# Designing a minibinder against a DUF1214 domain-containing protein

This site on a DUF1214 domain-containing protein from Alphaproteobacteria poses a mixed chemical problem. A helical stretch rich in leucine and alanine lies beside strands and loops bearing tryptophans, arginines and small polar groups. A binder has to cover the greasy surface without stranding the charges and hydrogen-bonding groups next to it.

Target sequence: MKTWHRFAACIALGLVGGAAFAVHQVRGDYADKQVHNGQWSANTDQGTASASALTRAKVALNGLLALPAKEAMYFITRTDSEGRPLEGRCTYTVTGGELDARWWSVTLYKGEGWLVKNAANRWSVAGNAPARDAQGNWSFTVSPNPTEGVWLPTGRTPHFDLTLRTYHPRGALLNDPANAKLPTVTREACA

Starting binder, a 64-residue minibinder with three helices: MFEENFKKLKKDYIKYRKEGKNTYELNDKIGKEIKLAQQDPETYSDEEIEKAIEEFIEEVLKNQ

The predicted pose of the binder on its target:
């Protein structure tokens, strides 16, 4: 076995072990205690390692990319801000103010982390993309059809969820996520 | 597609690390390319994706 394979295996074992410990602690505390912030929730089971070789390789890669839990905070919603399910035939406006993170994005999934392929090759909106108004507020559209400005295609999937991913969060995002100011998702129309 | 996109992301990642730039956007794109390949099992087997990831890791470690 080549030296780098042994090194990569040691990294993978360390990352799997760390993920297993995090899952164990989460099961004791977080399985029954999901952090909620309006329609958003932050409680993921991403630390559970699968036995598959591909899953172990993905875990090793994530560790190499230096994505420890303290550098990322994820919030997921399956509803608009009025509690209605997110539907791919509908158009929504996502509106927010300053997020106290070095980088953030909103990604659309059709459930269980599945991306929706689309002709625009667009799966997310990064925080630097939408314009800011005089108060620092931004917005973008989530819709089945192209719209003016920054938009995120639904691909007309029956249902979807949105994941707000923040990298290097600070302030309330990091220390008080239940009360951090998170984006609003407003249903505009359905076709 | 996956192969070309992933190789480009690998090159950019190594370049950013050498330049001291943060890689958050690249990390996000790398994850999405892997997910897109997994969602196309008719084109990409899990073994092919795994090997691409291992090659990515190997090359990054060689350039540190």
């Amino acid at each position: 076995m080549k030296t780098w394979h042994r090194f990569a295996a040691c990294i993978a074992l360390g990352l799997v072990g760390g993920a297993a410990f995090a899952v164990h602690q989460v099961r004791g505390d977080y399985a029954d205690k999901q952090v909620h912030n309006g329609q958003w929730s932050a409680n993921t089971d991403q630390g559970t390692a699968s036995a598959s070789a591909l899953t172990r390789a993905k875990v090793a890669l994530n560790g190499l990319l230096a994505l420890p839990a303290k550098e990322a905070m994820y919030f997921i919603t399956r509803t608009d801000s009025e509690g209605r399910p997110l539907e791919g035939r509908c158009t929504y406006t996502v509106t927010g103010g300053e997020l106290d993170a070095r980088w953030w994005s909103v990604t659309l999934y059709k459930g269980e982390g599945w991306l929706v392929k689309n002709a625009a090759n667009r799966w997310s909106v990064a925080g630097n993309a939408p314009a800011r108004d005089a108060q620092g507020n931004w917005s973008f559209t989530v819709s089945p059809n192209p719209t003016e400005g920054v938009w995120l295609p639904t691909g007309r999937t029956p249902h979807f969820d949105l994941t707000l991913r923040t990298y290097h969060p600070r302030g309330a995002l990091l220390n008080d996520p239940a009360n951090a100011k998170l984006p609003t998702v407003t249903r505009e129309a359905c076709a | 597609m996956f192969e070309e996109n992933f190789k480009k992301l690998k090159k950019d990642y190594i370049k950013y690390r050498k330049e001291g730039k943060n890689t958050y956007e690249l990390n996000d794109k790398i994850g999405k390319e892997i997910k897109l390949a997994q969602q196309d099992p008719e084109t990409y087997s899990d073994e092919e994706i795994e090997k691409a990831i291992e090659e990515f890791i190997e090359e990054v470690l060689k350039n540190q």

All structures and outcomes here are computed predictions, unverified by measurement. Each variant carries substitutions in the binder and is compared with the template, the best design up to that point.

## Helix 2 and its flanking helices

Phenylalanine in place of Leu36 brings a predicted decline in affinity from the template. The leucine, on helix 2, rests against target Leu115, Lys117 and Trp123, whereas the variant cannot be placed on the target with confidence. The rigid ring may be too bulky for that space.

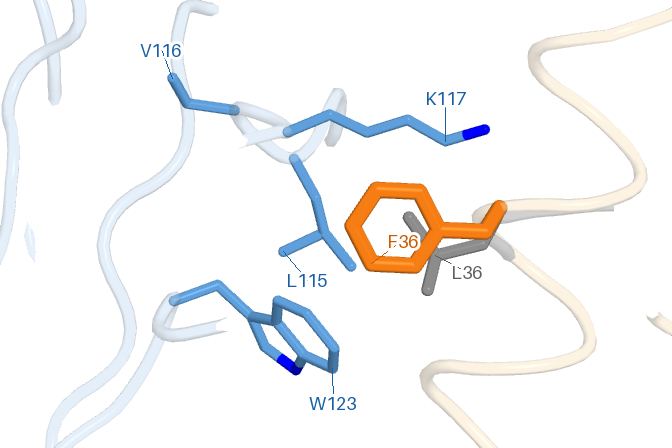
Phenylalanine (orange) in place of binder Leu36 (gray), with target Leu115, Val116, Lys117 and Trp123 in blue. Each close-up shows one of several predicted models, with close polar atoms joined by dashes; the description keeps to bonds found in a majority of the models.

Relative to the template, tyrosine in place of Phe6 makes the modelled interaction neither stronger nor weaker. Neither ring keeps a steady contact with the target from this helix 1 position, so the added hydroxyl presumably has nothing to engage. The template keeps Phe6.

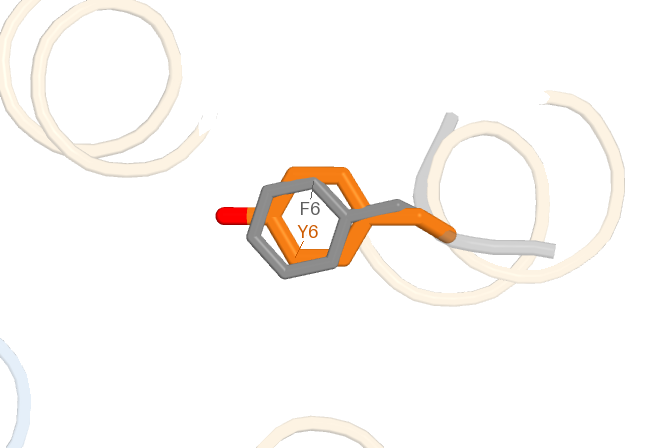
Tyrosine in place of binder Phe6, with no target residue near enough to show.

Methionine in place of Lys35, applied together with glutamate in place of Gln38, is predicted to yield a looser binder. In the template, Lys35 hydrogen-bonds to the backbone of target Gly113 and touches Leu115, while binder Gln38 lies on target Leu54 and hydrogen-bonds to Lys58. The variant has no reliable pose. Methionine cannot donate that side-chain hydrogen bond, but either substitution could be responsible.

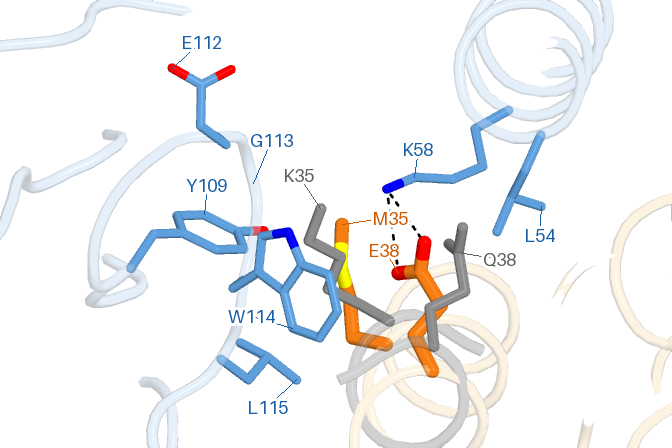
Methionine and glutamate in place of binder Lys35 and Gln38, near target Leu54, Lys58, Gly113 and Leu115.

With threonine in place of Tyr24, computed binding comes out weaker than for the template. The tyrosine, early in helix 2, nestles among target Arg102, Trp103, Tyr167 and His168. No trustworthy arrangement emerges for threonine, which is probably too short to span this largely aromatic patch.

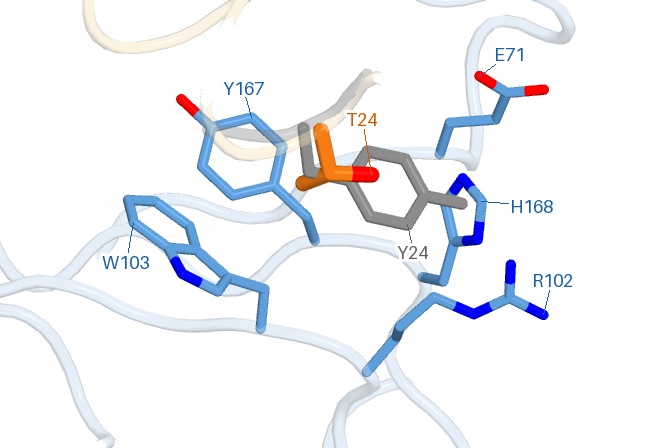
Threonine in place of binder Tyr24, near target Arg102, Trp103, Tyr167 and His168.

Glutamate in place of Leu36 leaves the design a weaker binder in the prediction, with its placement uncertain. Target Lys117 might seem a suitable partner for an acid, but the leucine also covers target Leu115 and Trp123. Taking a carboxylate out of water to sit against those side chains is likely to be costly.

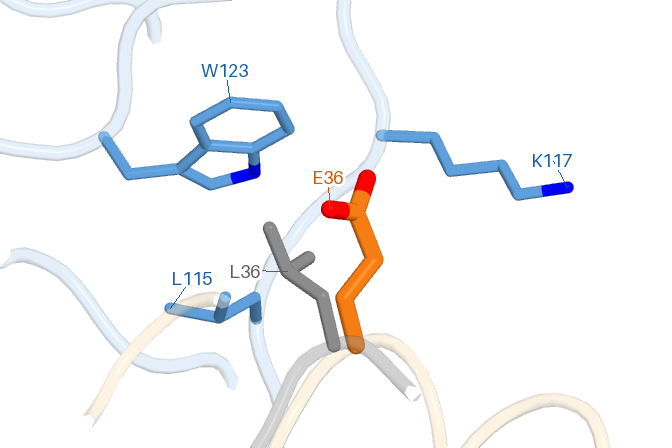
Glutamate in place of binder Leu36, beside target Leu115, Lys117 and Trp123.

For lysine in place of both Arg17 and Glu50, predicted affinity stays about level, and neither substitution is kept. Binder Arg17 only grazes target Leu64, and its replacement makes no lasting contact. On helix 3, Lys50 lies against target Ala53 and Leu54 just as the glutamate does, suggesting that this contact depends little on charge. Binder Asp28 gains a hydrogen bond to target Tyr167, without net benefit.

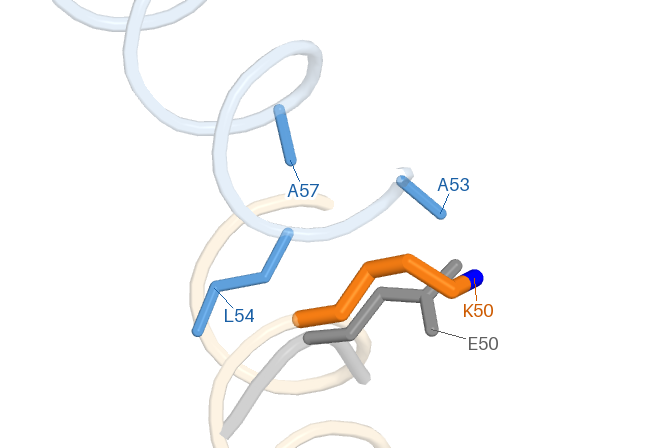
Lysine in place of binder Glu50, beside target Ala53, Leu54 and Ala57.

Aspartate in place of Leu36 lowers expected affinity from that of the template. The leucine's contacts with target Leu115, Lys117 and Trp123 give way to a poorly defined complex. Since both acids and phenylalanine fall short, the position appears to suit a nonpolar side chain of moderate size.

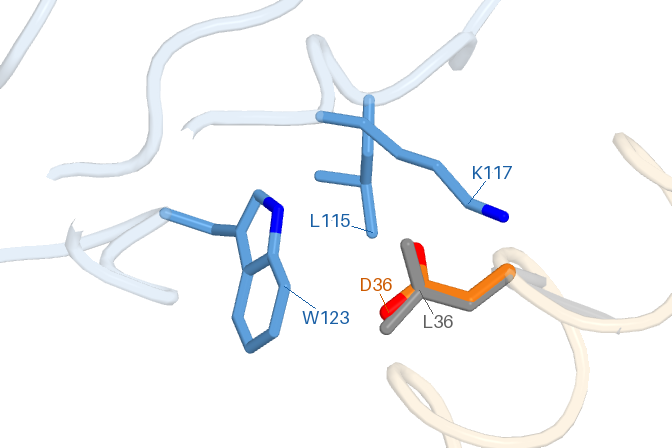
Aspartate in place of binder Leu36, laid onto the earlier design's pose beside target Leu115, Lys117 and Trp123.

## The polar residues of helix 2

Compared with the template, tryptophan in place of Glu25 and aspartate in place of Asn27 weaken the predicted interaction. Binder Glu25 leans on target Trp103, while binder Asn27 touches target Leu65 and Leu67 and hydrogen-bonds to the Leu65 backbone. The variant settles into no convincing pose. Aspartate lacks asparagine's donor group and tryptophan adds considerable bulk, but their effects cannot be separated.

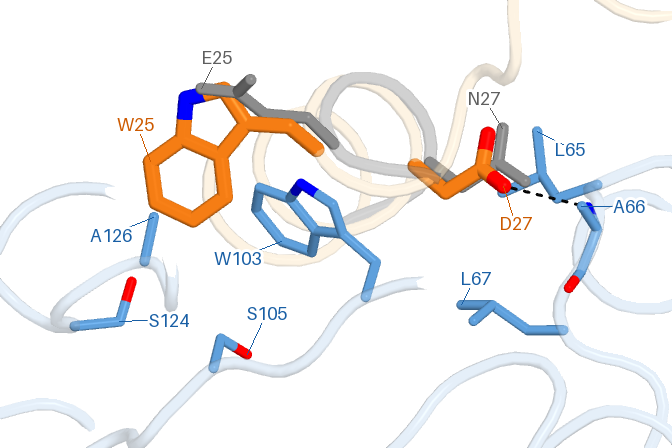
Tryptophan and aspartate in place of binder Glu25 and Asn27, near target Leu65, Leu67 and Trp103.

Glutamate in place of Lys32, combined with glutamine in place of Lys35, yields a tighter binder in the model. Binder Lys32 hydrogen-bonds to target Thr107 but sits close to the like charge of target Arg165. Glu32 bonds to target Ser124 instead and still lies against Leu115 and Trp123. Binder Gln35 preserves the hydrogen bond to the backbone of target Gly113. Shedding positive charge plausibly eases repulsion, though this variant alone cannot divide the credit. Both substitutions enter the template.

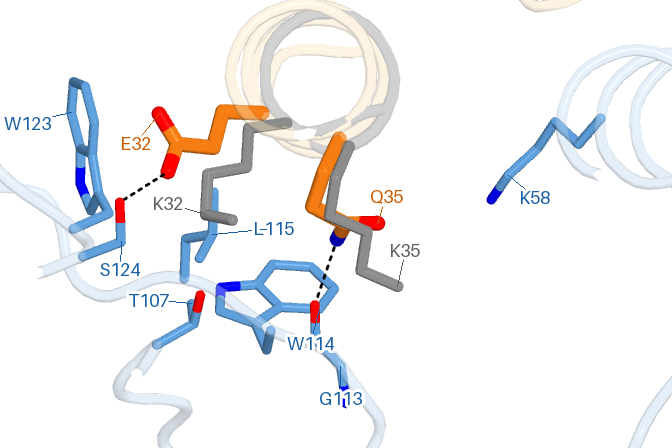
Glutamate and glutamine in place of binder Lys32 and Lys35, near target Thr107, Gly113, Leu115, Trp123 and Ser124.

With proline in place of Thr23, predicted binding comes out stronger than for the template. The threonine just brushes target Pro68 and the proline has no persistent contact, but neighbouring binder Tyr24 gains a hydrogen bond to the backbone of target Ala69. Proline often suits the start of a helix, and here it may help orient the tyrosine. Pro23 is carried forward.

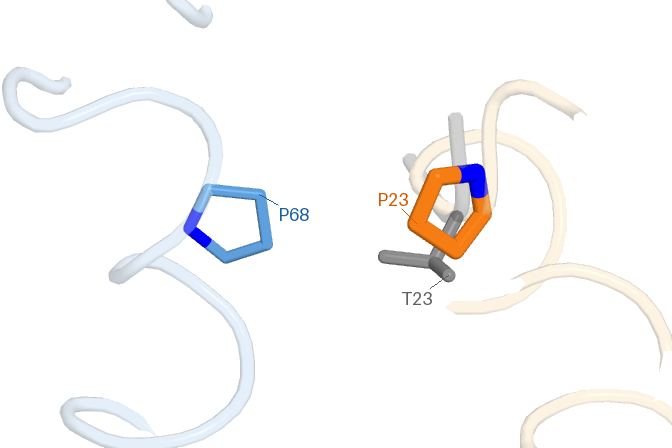
Proline in place of binder Thr23, near target Pro68.

## Helix 3 and the contacts of binder Tyr24

Tryptophan in place of Asp46 leaves the design a far weaker binder by prediction. The aspartate on helix 3 touches target Leu54, whereas the tryptophan meets Ala53 and the binder shifts. Binder Tyr24 loses its hydrogen bonds to the backbone of target Pro68 and Ala69. New contacts from binder Asp28 to target Tyr167 and from binder Gln35 to target Leu54 do not compensate. The large ring seems to disturb the seating of the whole binder.

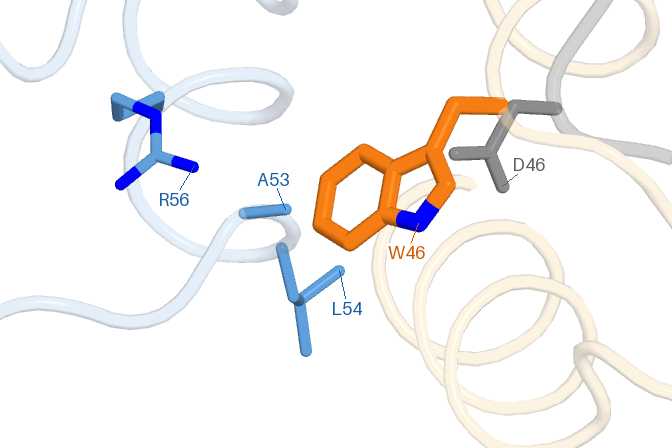
Tryptophan in place of binder Asp46, near target Ala53, Leu54 and Arg56.

For lysine in place of Gln35, computed affinity goes down. Both side chains hydrogen-bond to the backbone of target Gly113 and touch Leu115, so the local contacts explain little. Elsewhere, binder Tyr24 loses its bond to target Pro68, and binder Glu58 parts from target Trp4. This reversal indicates that Gln35 contributes in its own right, and it stays.

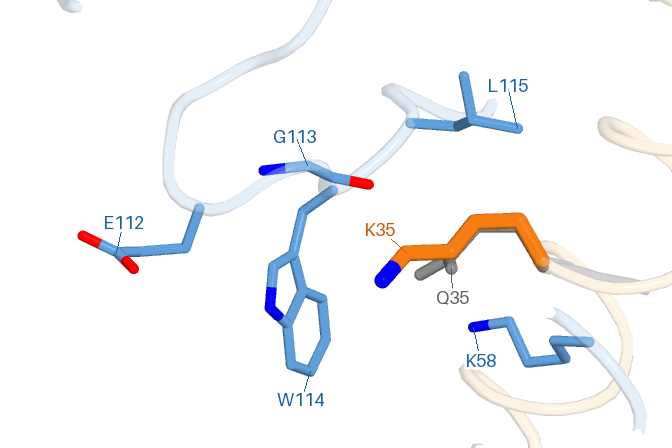
Lysine in place of binder Gln35, near target Lys58, Gly113 and Leu115.

Proline in place of Glu50 brings a steep decline in predicted affinity. Contact with target Ala53 and Leu54 persists, but binder Tyr24 gives up its bonds to the backbone of target Pro68 and Ala69 and comes against Leu67. Binder Asp28 gains a bond to target Tyr167. Lysine is tolerated here in the earlier paired variant, so the likely fault is distortion of helix 3 by proline, which lacks a backbone amide hydrogen.

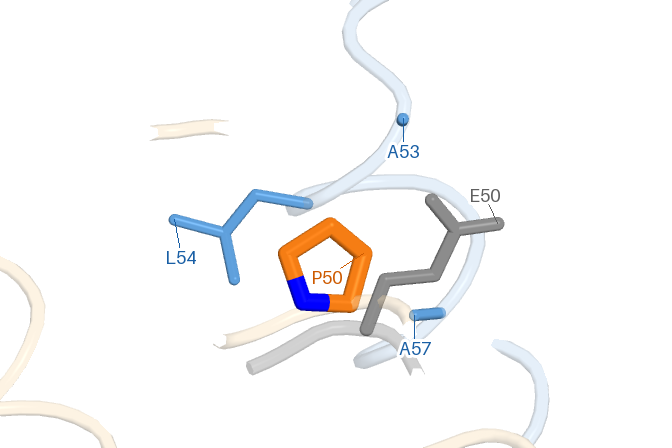
Proline in place of binder Glu50, beside target Ala53, Leu54 and Ala57.

Relative to the template, phenylalanine in place of Tyr24 makes the modelled interaction weaker. The ring still sits among target Pro68, Ala69, Arg102, Trp103 and Tyr167, and the residue's backbone now hydrogen-bonds to Trp103. The bonds to the Pro68 and Ala69 backbone disappear with the hydroxyl, suggesting that the ring supplies only part of tyrosine's value.

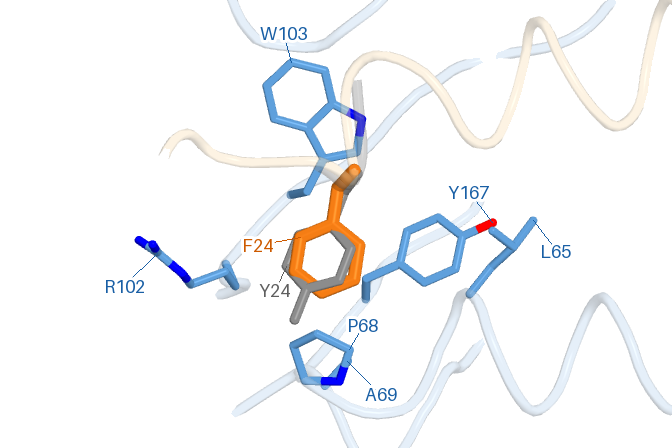
Phenylalanine in place of binder Tyr24, among target Pro68, Ala69, Arg102, Trp103 and Tyr167.

Phenylalanine in place of Tyr13 is expected to yield a looser binder. Either ring reaches from helix 1 to target Leu65, so that contact does not explain the loss. The effect may be indirect: binder Tyr24 loses its bonds to target Pro68 and Ala69, although binder Asp28 gains one to target Tyr167.

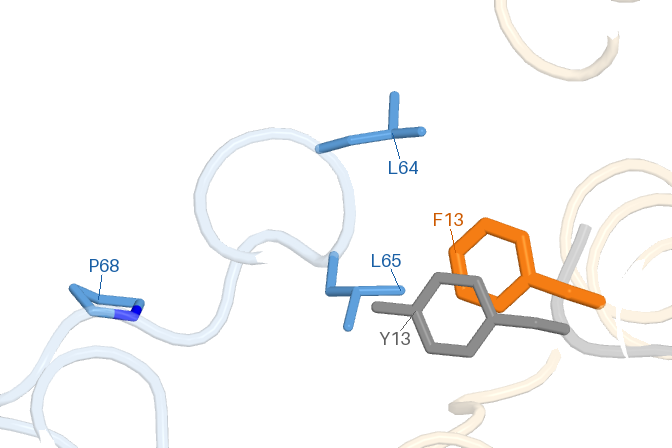
Phenylalanine in place of binder Tyr13, near target Leu64, Leu65 and Pro68.

## The middle of helix 2

With leucine in place of Gly31, computed binding comes out stronger than for the template. Glycine makes no steady contact, whereas leucine reaches target Leu65 and Arg165. It probably fills a gap, and it also favors a helix more than glycine does. Binder Tyr24 moves its hydrogen bonds along the target backbone, from Pro68 and Ala69 to Ala66 and Leu67. Leu31 joins the template.

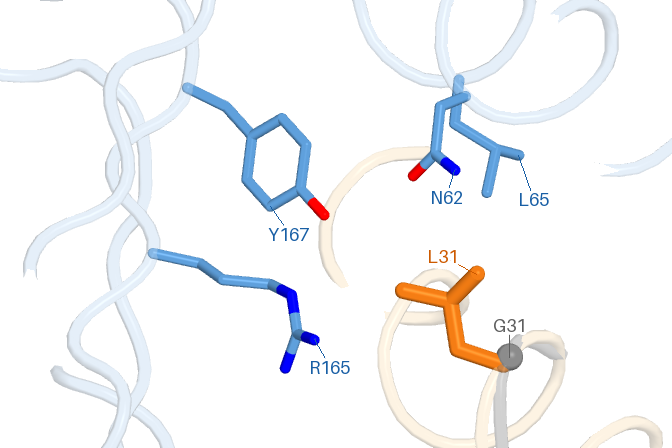
Leucine in place of binder Gly31, near target Asn62, Leu65, Arg165 and Tyr167.

Lysine in place of Gln35, now tried alongside Leu31, leaves the design with weaker predicted binding. It keeps the hydrogen bond to target Gly113 and the contact with Leu115, but brings a positive charge close to target Lys58. Neutral glutamine presumably offers the same bond without that repulsion, and it is retained.

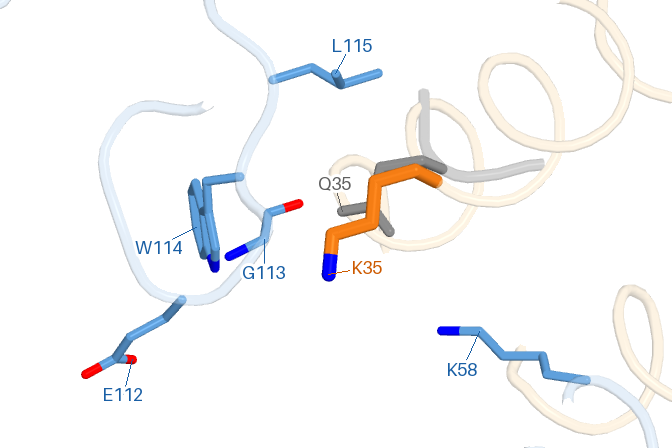
Lysine in place of binder Gln35, beside target Lys58, Glu112, Gly113, Trp114 and Leu115.

## The whole interface

The best design carries Pro23, Leu31, Glu32 and Gln35. It is predicted to bind far better than the starting design, and its interface is modelled with confidence.

Best design: MFEENFKKLKKDYIKYRKEGKNPYELNDKILEEIQLAQQDPETYSDEEIEKAIEEFIEEVLKNQ

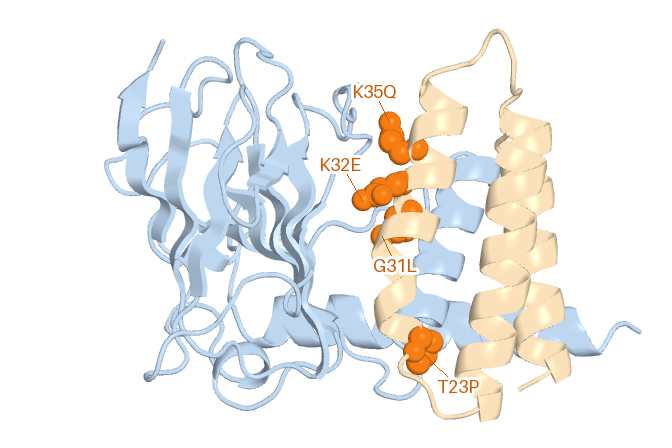
The final complex, with the target pale blue, the binder pale orange and the side chains that differ from the start as orange spheres.

The predictions favor a nonpolar cover over the target's helical stretch. Binder Ile49, Ile53, Phe56, Ile57 and Val60 line target Leu54, Leu61 and Leu64, although no variant tests these positions. Binder Tyr13, Ile30 and Leu31 gather around target Leu65, with tyrosine preferred to phenylalanine at 13 and leucine to glycine at 31.

Along helix 2, they favor proline at 23, followed by a tyrosine whose ring meets the aromatic patch while its hydroxyl bonds to the target backbone. Position 35 does best with a neutral hydrogen-bond donor, and position 36 with a medium-sized aliphatic side chain. Binder Asn27, Glu32 and Gln38 add hydrogen bonds but are varied only in pairs, and those from Asp28 and Gln39 go untested.

The models argue against lysine at 35 near target Lys58, acids or phenylalanine at 36, a bulky ring at 46, and proline at 50 within helix 3.